# A minibinder for the tyrosine loop of a Tox-PL domain

A tyrosine on a loop is the landmark of this site, with a helix close by. The target is a Tox-PL domain-containing protein from Acinetobacter sp. Root1280, possibly just one domain of it. Every structure and binding outcome here comes from computation, and nothing has been measured.

Target sequence: MRPTTDPLIAASVLRLEQQIRIFNPTYRYNVVVPAGQPTHSMRDVFFLQSELNRVRSPSPAGSIRNVNPTGSNYNCVGCAIGTDYTLAGRPTSALPSNRATPISYLENLYGRSFSYPVNNISFITNRMQQAGNGSRGIVYGSRGQNTIGHVFNVVNQNGTIRFLDGQTGGQAQFAGYIYFQLLRTN

Starting binder: MEKKKYFVLILDPKSRIAVNMIDVEVPVEGSLEGTLEERRAGFAKLVLAAIKKHFKEPEKFRILLFEEDDKFSARLIHTETGEVYDLVVEEA

The binder has 92 residues, and every higher number below belongs to the target. Binder strands 1, 2 and 5 meet the loop from Ser115 to Asn119 and the helix bearing Phe123, Arg127 and Gln130. Each candidate makes replacements in the template, the best design so far, and is compared with it.

## The helix and the loop

Asp23 hydrogen-bonds to Gln130, while Glu91 only grazes Arg127. Should I expect Asp23Glu + Glu91Ser to boost binding?

Prediction: No, expect a decline. Glu23 rests against Gln130 without the hydrogen bond, and Ser91 still grazes Arg127. The extra carbon may misplace the acid group, though Ser91 also removes a charge near the arginine.

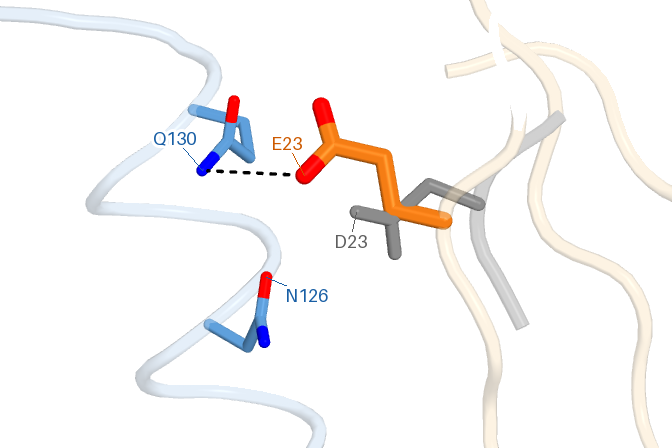
Asp23Glu near Asn126 and Gln130, with the old side chain gray, the new one orange and target residues blue. Throughout, dashed lines are the polar contacts of just the one model drawn; the description keeps to bonds found in a majority of the models.

Ala18 touches Tyr116 and Val118 and forms backbone hydrogen bonds with Pro117 and Asn119. Glu90 touches Ser115 and Tyr116, bonds to the latter's backbone and forms a salt bridge with Arg127. True or false: Ala18Gln + Glu90Pro would outperform the template.

Prediction: False, it would underperform. The binder relocates, putting Gln18 on Leu95 and Pro90 on Leu109. Glutamine may crowd the loop, and proline cannot supply the salt bridge.

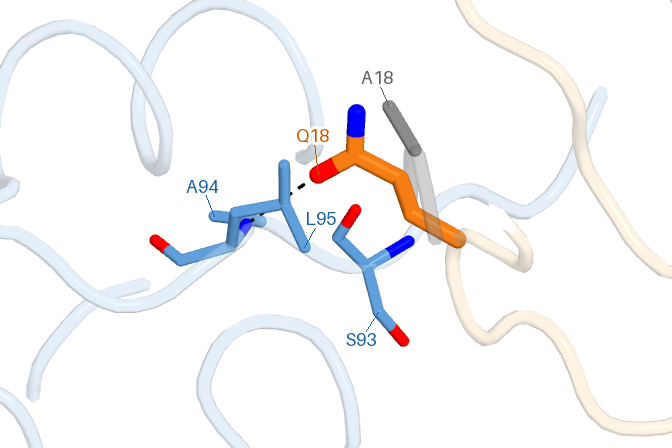
Ala18Gln near Ser93, Ala94 and Leu95, with the designs overlaid.

Lys5 hydrogen-bonds to Gln130, and Phe7 lies against Arg127 and Gln130. Does Lys5Ile + Phe7Tyr make a better or a worse binder?

Prediction: A better binder, and it becomes the template. Ile5 leans on Gln130 and Tyr7 on Arg127, while the binder's Met21 loses touch with Asn126. Isoleucine suits a strand and tyrosine may suit these polar surroundings, but the contacts alone do not explain the gain.

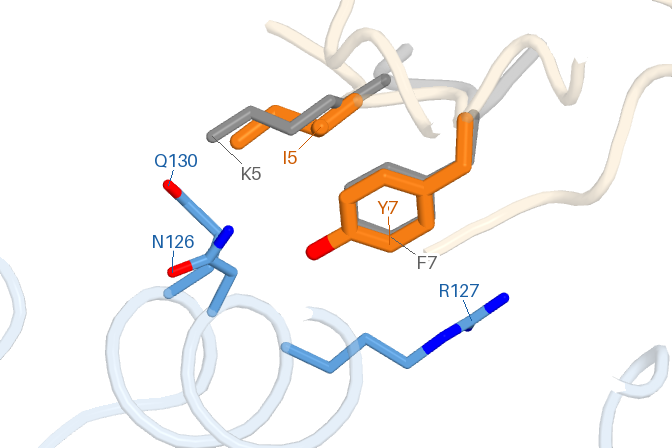
Phe7Tyr and Lys5Ile beside Asn126, Arg127 and Gln130.

Ile5 now rests on Gln130, and Ala18 pairs with the loop. Does Ile5Leu + Ala18Arg bind more tightly or more loosely than the template?

Prediction: Much more loosely. The binder shifts, leaving Leu5 without a lasting contact and Arg18 on Leu95. Arginine probably cannot fit where alanine does.

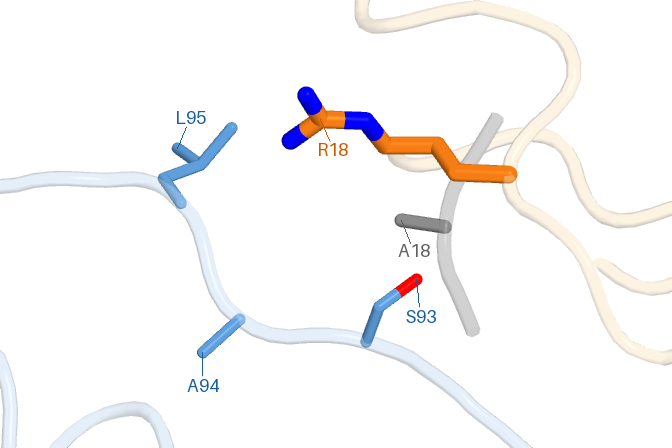
Ala18Arg near Ser93, Ala94 and Leu95, with the designs overlaid.

## Around Tyr116 and Asn119

Leu11 sits against Tyr116, and Ile5 against Gln130. Should I expect a boost from Ile5Met + Leu11Met?

Prediction: No, a decline is likely. Met5 only brushes Gln130, and Met11 brushes Tyr116 and Pro117. Tyr7 gains a hydrogen bond to Gln130, but Arg16 and Ala18 lose their contacts with Tyr116, as does Val19 with Asn119. Flexible methionines may seat the binder less firmly.

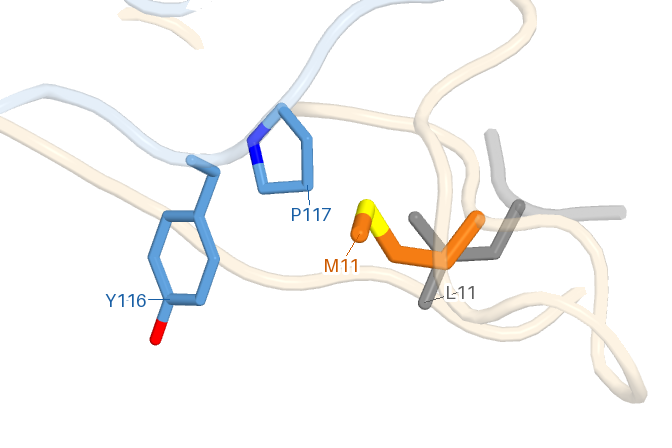
Leu11Met beside Tyr116 and Pro117.

Ile17 spans Pro117, Val118, Asn119 and Tyr179, next to Ala18 on the loop. True or false: Ile17Phe + Ala18Ser would beat the template.

Prediction: False, it would fall far behind. The binder docks differently, with Phe17 on Ser93 and Ser18 skimming Leu95. The ring may be too bulky, or the hydroxyl unwelcome against Tyr116 and Val118.

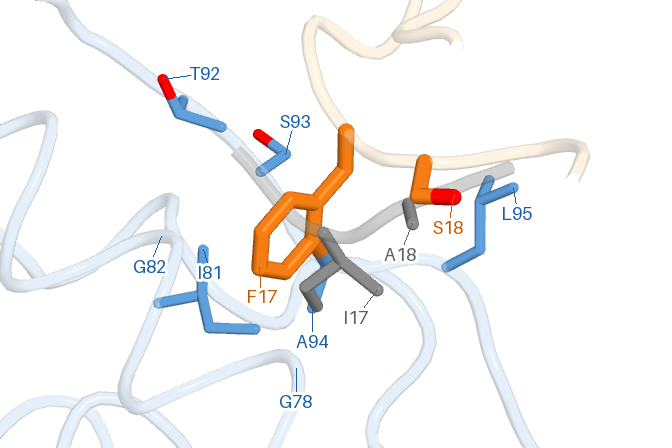
Ile17Phe and Ala18Ser near Ser93, Ala94 and Leu95, with the designs overlaid.

Leu9, Leu11 and Ala18 all touch Tyr116. Is the binder better or worse with Leu9Phe + Leu11Met + Ala18Leu?

Prediction: Far worse, and no reliable binding arrangement emerges. All three positions stay hydrophobic, so the added bulk around one tyrosine is a plausible cause.

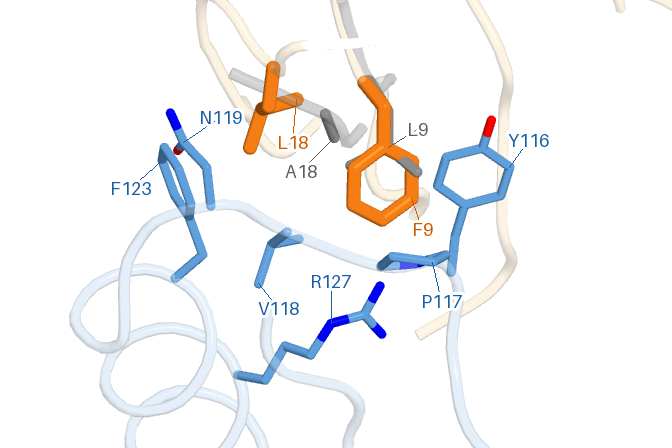
Ala18Leu and Leu9Phe near Tyr116, Val118 and Arg127, with the designs overlaid.

## Strand 2 and its neighbors

Val19 touches Asn119, and Met21 lies against Phe123 and Arg127. Would Val19Gly + Met21Pro tighten or loosen binding?

Prediction: It would loosen it greatly, leaving the binder's placement uncertain. Glycine adds flexibility and proline lacks a backbone hydrogen-bond donor, so either could unsettle the strand that meets the loop.

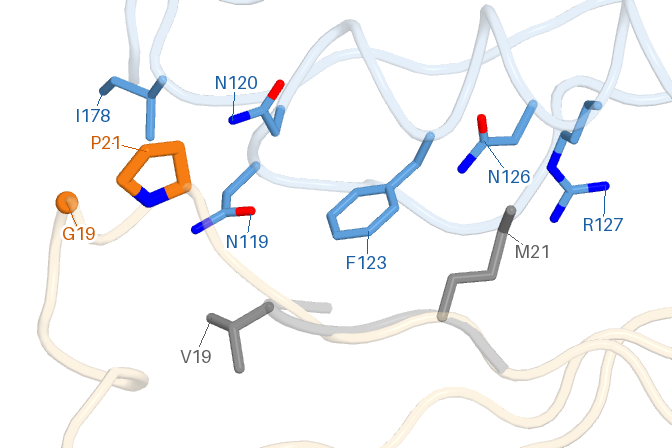
Met21Pro and Val19Gly near Asn119, Phe123 and Arg127, with the designs overlaid.

Asn20 just reaches Phe123, which Met21 contacts along with Arg127. Is Asn20Ser + Met21Pro likely to boost binding?

Prediction: No, expect a steep decline, with no dependable docking. Proline at 21, shared with the previous candidate, is the leading suspect, although it is never tried alone.

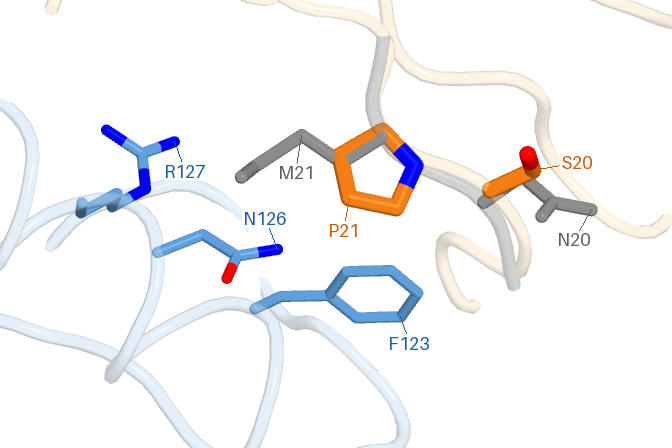
Met21Pro and Asn20Ser near Phe123, Asn126 and Arg127, with the designs overlaid.

Arg16 makes a hydrogen bond to Tyr116 involving the backbone, and Ile17 lies between the loop and Tyr179. True or false: Arg16Ile + Ile17Phe would outdo the template.

Prediction: False, it would do far worse, and its position is unresolved. Phenylalanine at 17 again accompanies a large loss, suggesting a poor fit, though Ile16 may contribute.

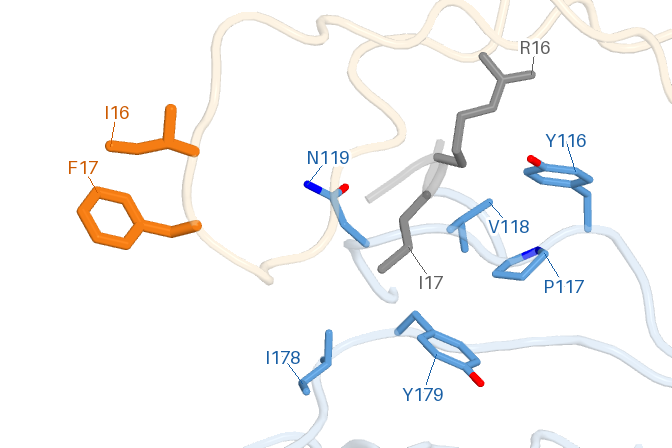
Ile17Phe and Arg16Ile near Tyr116, Val118 and Tyr179, with the designs overlaid.

## Arg127 and the loop

Tyr7 rests on Arg127, Glu90 bridges that arginine and the loop, and Ile17 reaches Val118 and Tyr179. Does Tyr7Thr + Ile17Asp + Glu90Lys leave a better or a worse binder?

Prediction: A much worse one, with no convincing complex. Each replacement could hurt: threonine removes the ring, aspartate puts charge on a largely hydrophobic patch, and lysine faces an arginine of like charge.

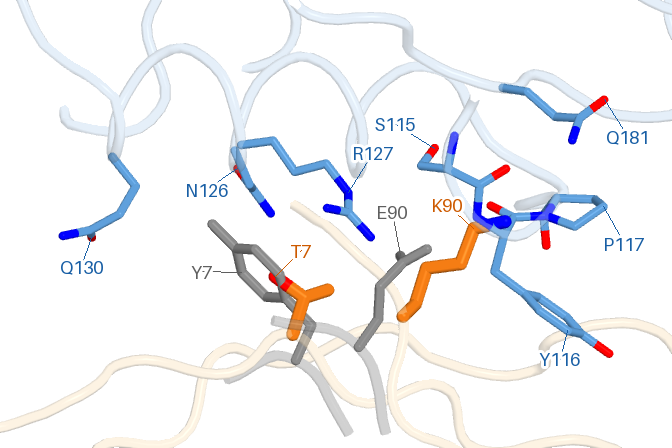
Glu90Lys and Tyr7Thr near Ser115, Tyr116 and Arg127, with the designs overlaid.

Leu9 and Ala18 touch Tyr116, and Arg16 hydrogen-bonds to it. Would Leu9Val + Arg16Val + Ala18Tyr hold the target more tightly or more loosely?

Prediction: Far more loosely, with no clear placement. A tyrosine at 18 could keep the two backbones apart, although the valines may share the blame.

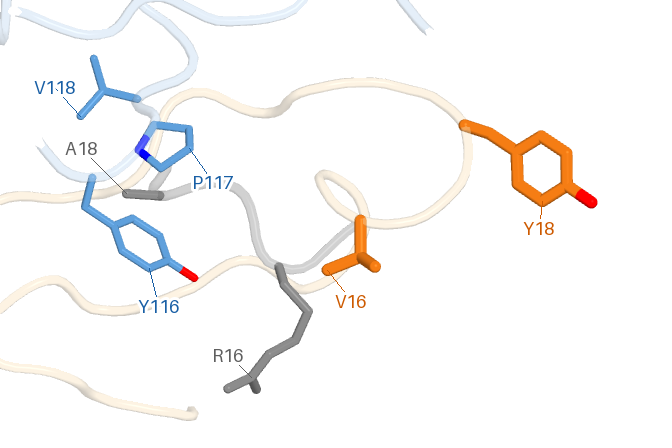
Ala18Tyr and Arg16Val near Tyr116, Pro117 and Val118, with the designs overlaid.

Ile5 touches Gln130, Tyr7 touches Arg127, and Met21 meets Phe123 and Arg127. Should I expect Ile5Lys + Tyr7Phe + Met21Phe to improve binding?

Prediction: No, expect a sharp drop and no trustworthy arrangement. This candidate is simply the starting binder with Met21Phe. Since the start does dock, the phenylalanine is implicated, perhaps because a rigid ring cannot mold to the helix as methionine can.

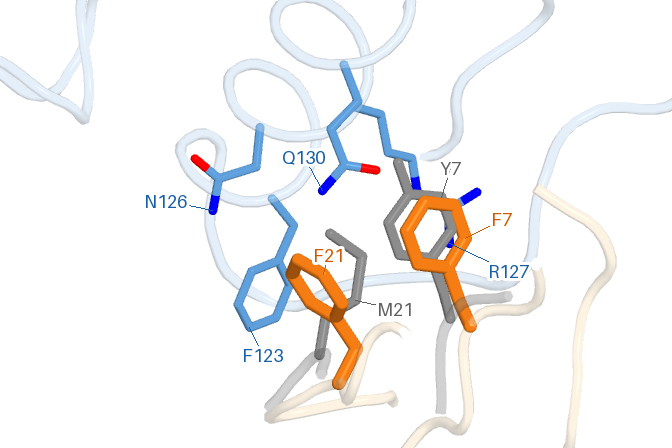
Met21Phe and Tyr7Phe near Phe123, Arg127 and Gln130.

Arg16 has its backbone hydrogen bond with Tyr116, while Asp23, in this template, and Ala44, in a binder helix, make no persistent target contact. True or false: Arg16Lys + Asp23Gln + Ala44Lys would outperform the template.

Prediction: True, it would, and all three carry forward as the new template. Lys16 keeps the bond, Gln23 grazes Gln130, and Lys44 makes no steady contact. These small differences leave the gain unexplained.

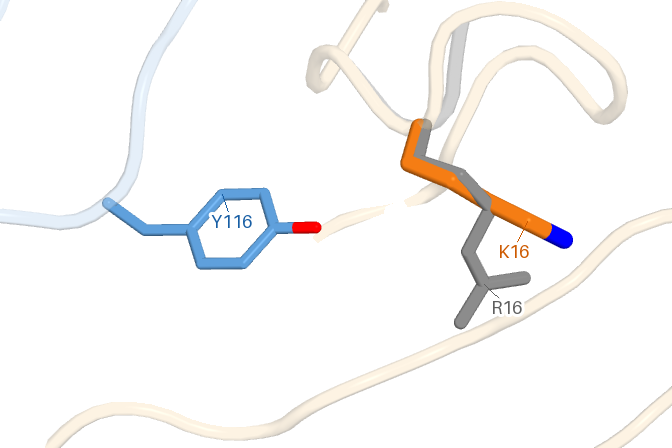
Arg16Lys beside Tyr116.

## From Tyr116 to Phe123

Leu11 and Ala18 both lie against Tyr116, with Ala18 also bonded to the loop backbone. Is Leu11Trp + Ala18Ser a change for better or worse?

Prediction: Much worse. The binder adopts another position, where neither new residue keeps a target contact. Tryptophan may overfill the space by Tyr116, and serine at 18 features in a second displaced design.

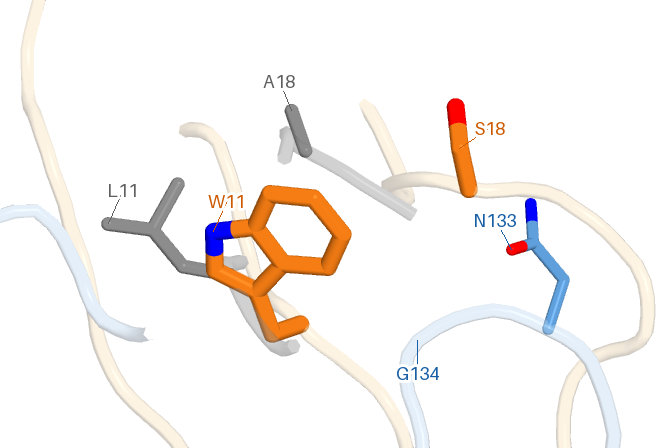
Ala18Ser and Leu11Trp with Asn133 and Gly134, with the designs overlaid.

Tyr7 leans on Arg127, and Ile17 now contacts Val118, Asn119 and Tyr179. Does Tyr7Ser + Ile17Val bind more tightly or more loosely?

Prediction: Much more loosely, and the docking is uncertain. Both side chains shrink, probably giving up packing on the helix and beside the loop at once.

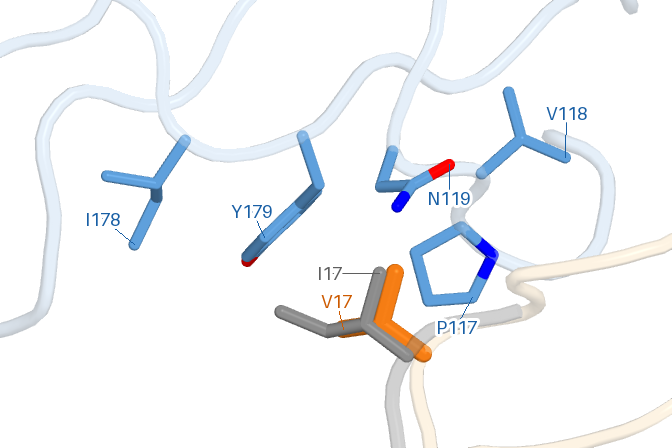
Ile17Val near Val118, Asn119 and Tyr179, with the designs overlaid.

Val19 rests on Asn119, and Asn20 skims Phe123. Should I expect Val19Tyr + Asn20Asp to boost binding?

Prediction: Yes, a boost is likely, and this becomes the template. Tyr19 lightly touches Asn119 and Phe123, and Asp20 still skims Phe123. Such faint contacts do not account for the improvement.

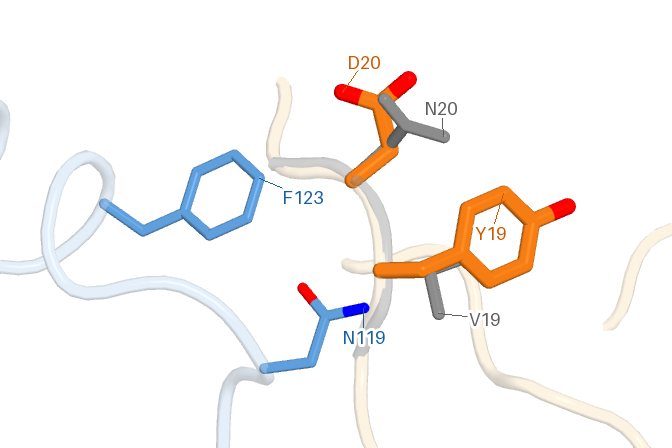
Val19Tyr and Asn20Asp beside Asn119 and Phe123.

## The whole interface

The best design carries Lys5Ile + Phe7Tyr + Arg16Lys + Val19Tyr + Asn20Asp + Asp23Gln + Ala44Lys. It is predicted to bind far better than the start, and its interface is modelled with confidence.

Final binder: MEKKIYYVLILDPKSKIAYDMIQVEVPVEGSLEGTLEERRAGFKKLVLAAIKKHFKEPEKFRILLFEEDDKFSARLIHTETGEVYDLVVEEA

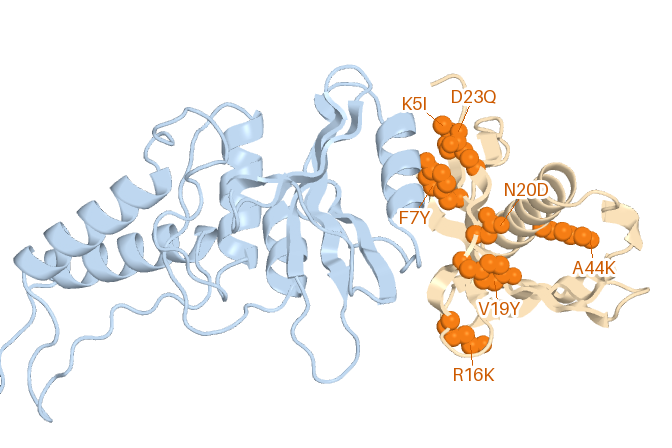
The final complex, with the target pale blue, the binder pale orange and side chains that differ from the start as orange spheres.

What does this target want from a binder? The predictions favor a strand bonded backbone to backbone with Pro117 and Asn119, with a small alanine at 18. Around Tyr116 they favor the aliphatic side chains Leu9, Leu11 and Val88, with lysine or arginine at 16 keeping the hydrogen bond. Ile17 covers Val118, Asn119 and Tyr179.

Along the helix, they favor a flexible methionine at 21 against Phe123 and Arg127, a tyrosine at 7 on Arg127, and isoleucine at 5 on Gln130. An acidic Glu90 links the loop to Arg127, which also has a backbone hydrogen bond with Glu91 in the final model. Peripheral positions 19, 20 and 23 leave room for variation.

The predictions argue against anything larger than alanine at 18, replacing Ile17, extra bulk around Tyr116, proline or phenylalanine at 21, a small residue at 7, and losing the acid at 90. Because replacements come in groups, most of these preferences rest on recurring patterns and not on isolated effects.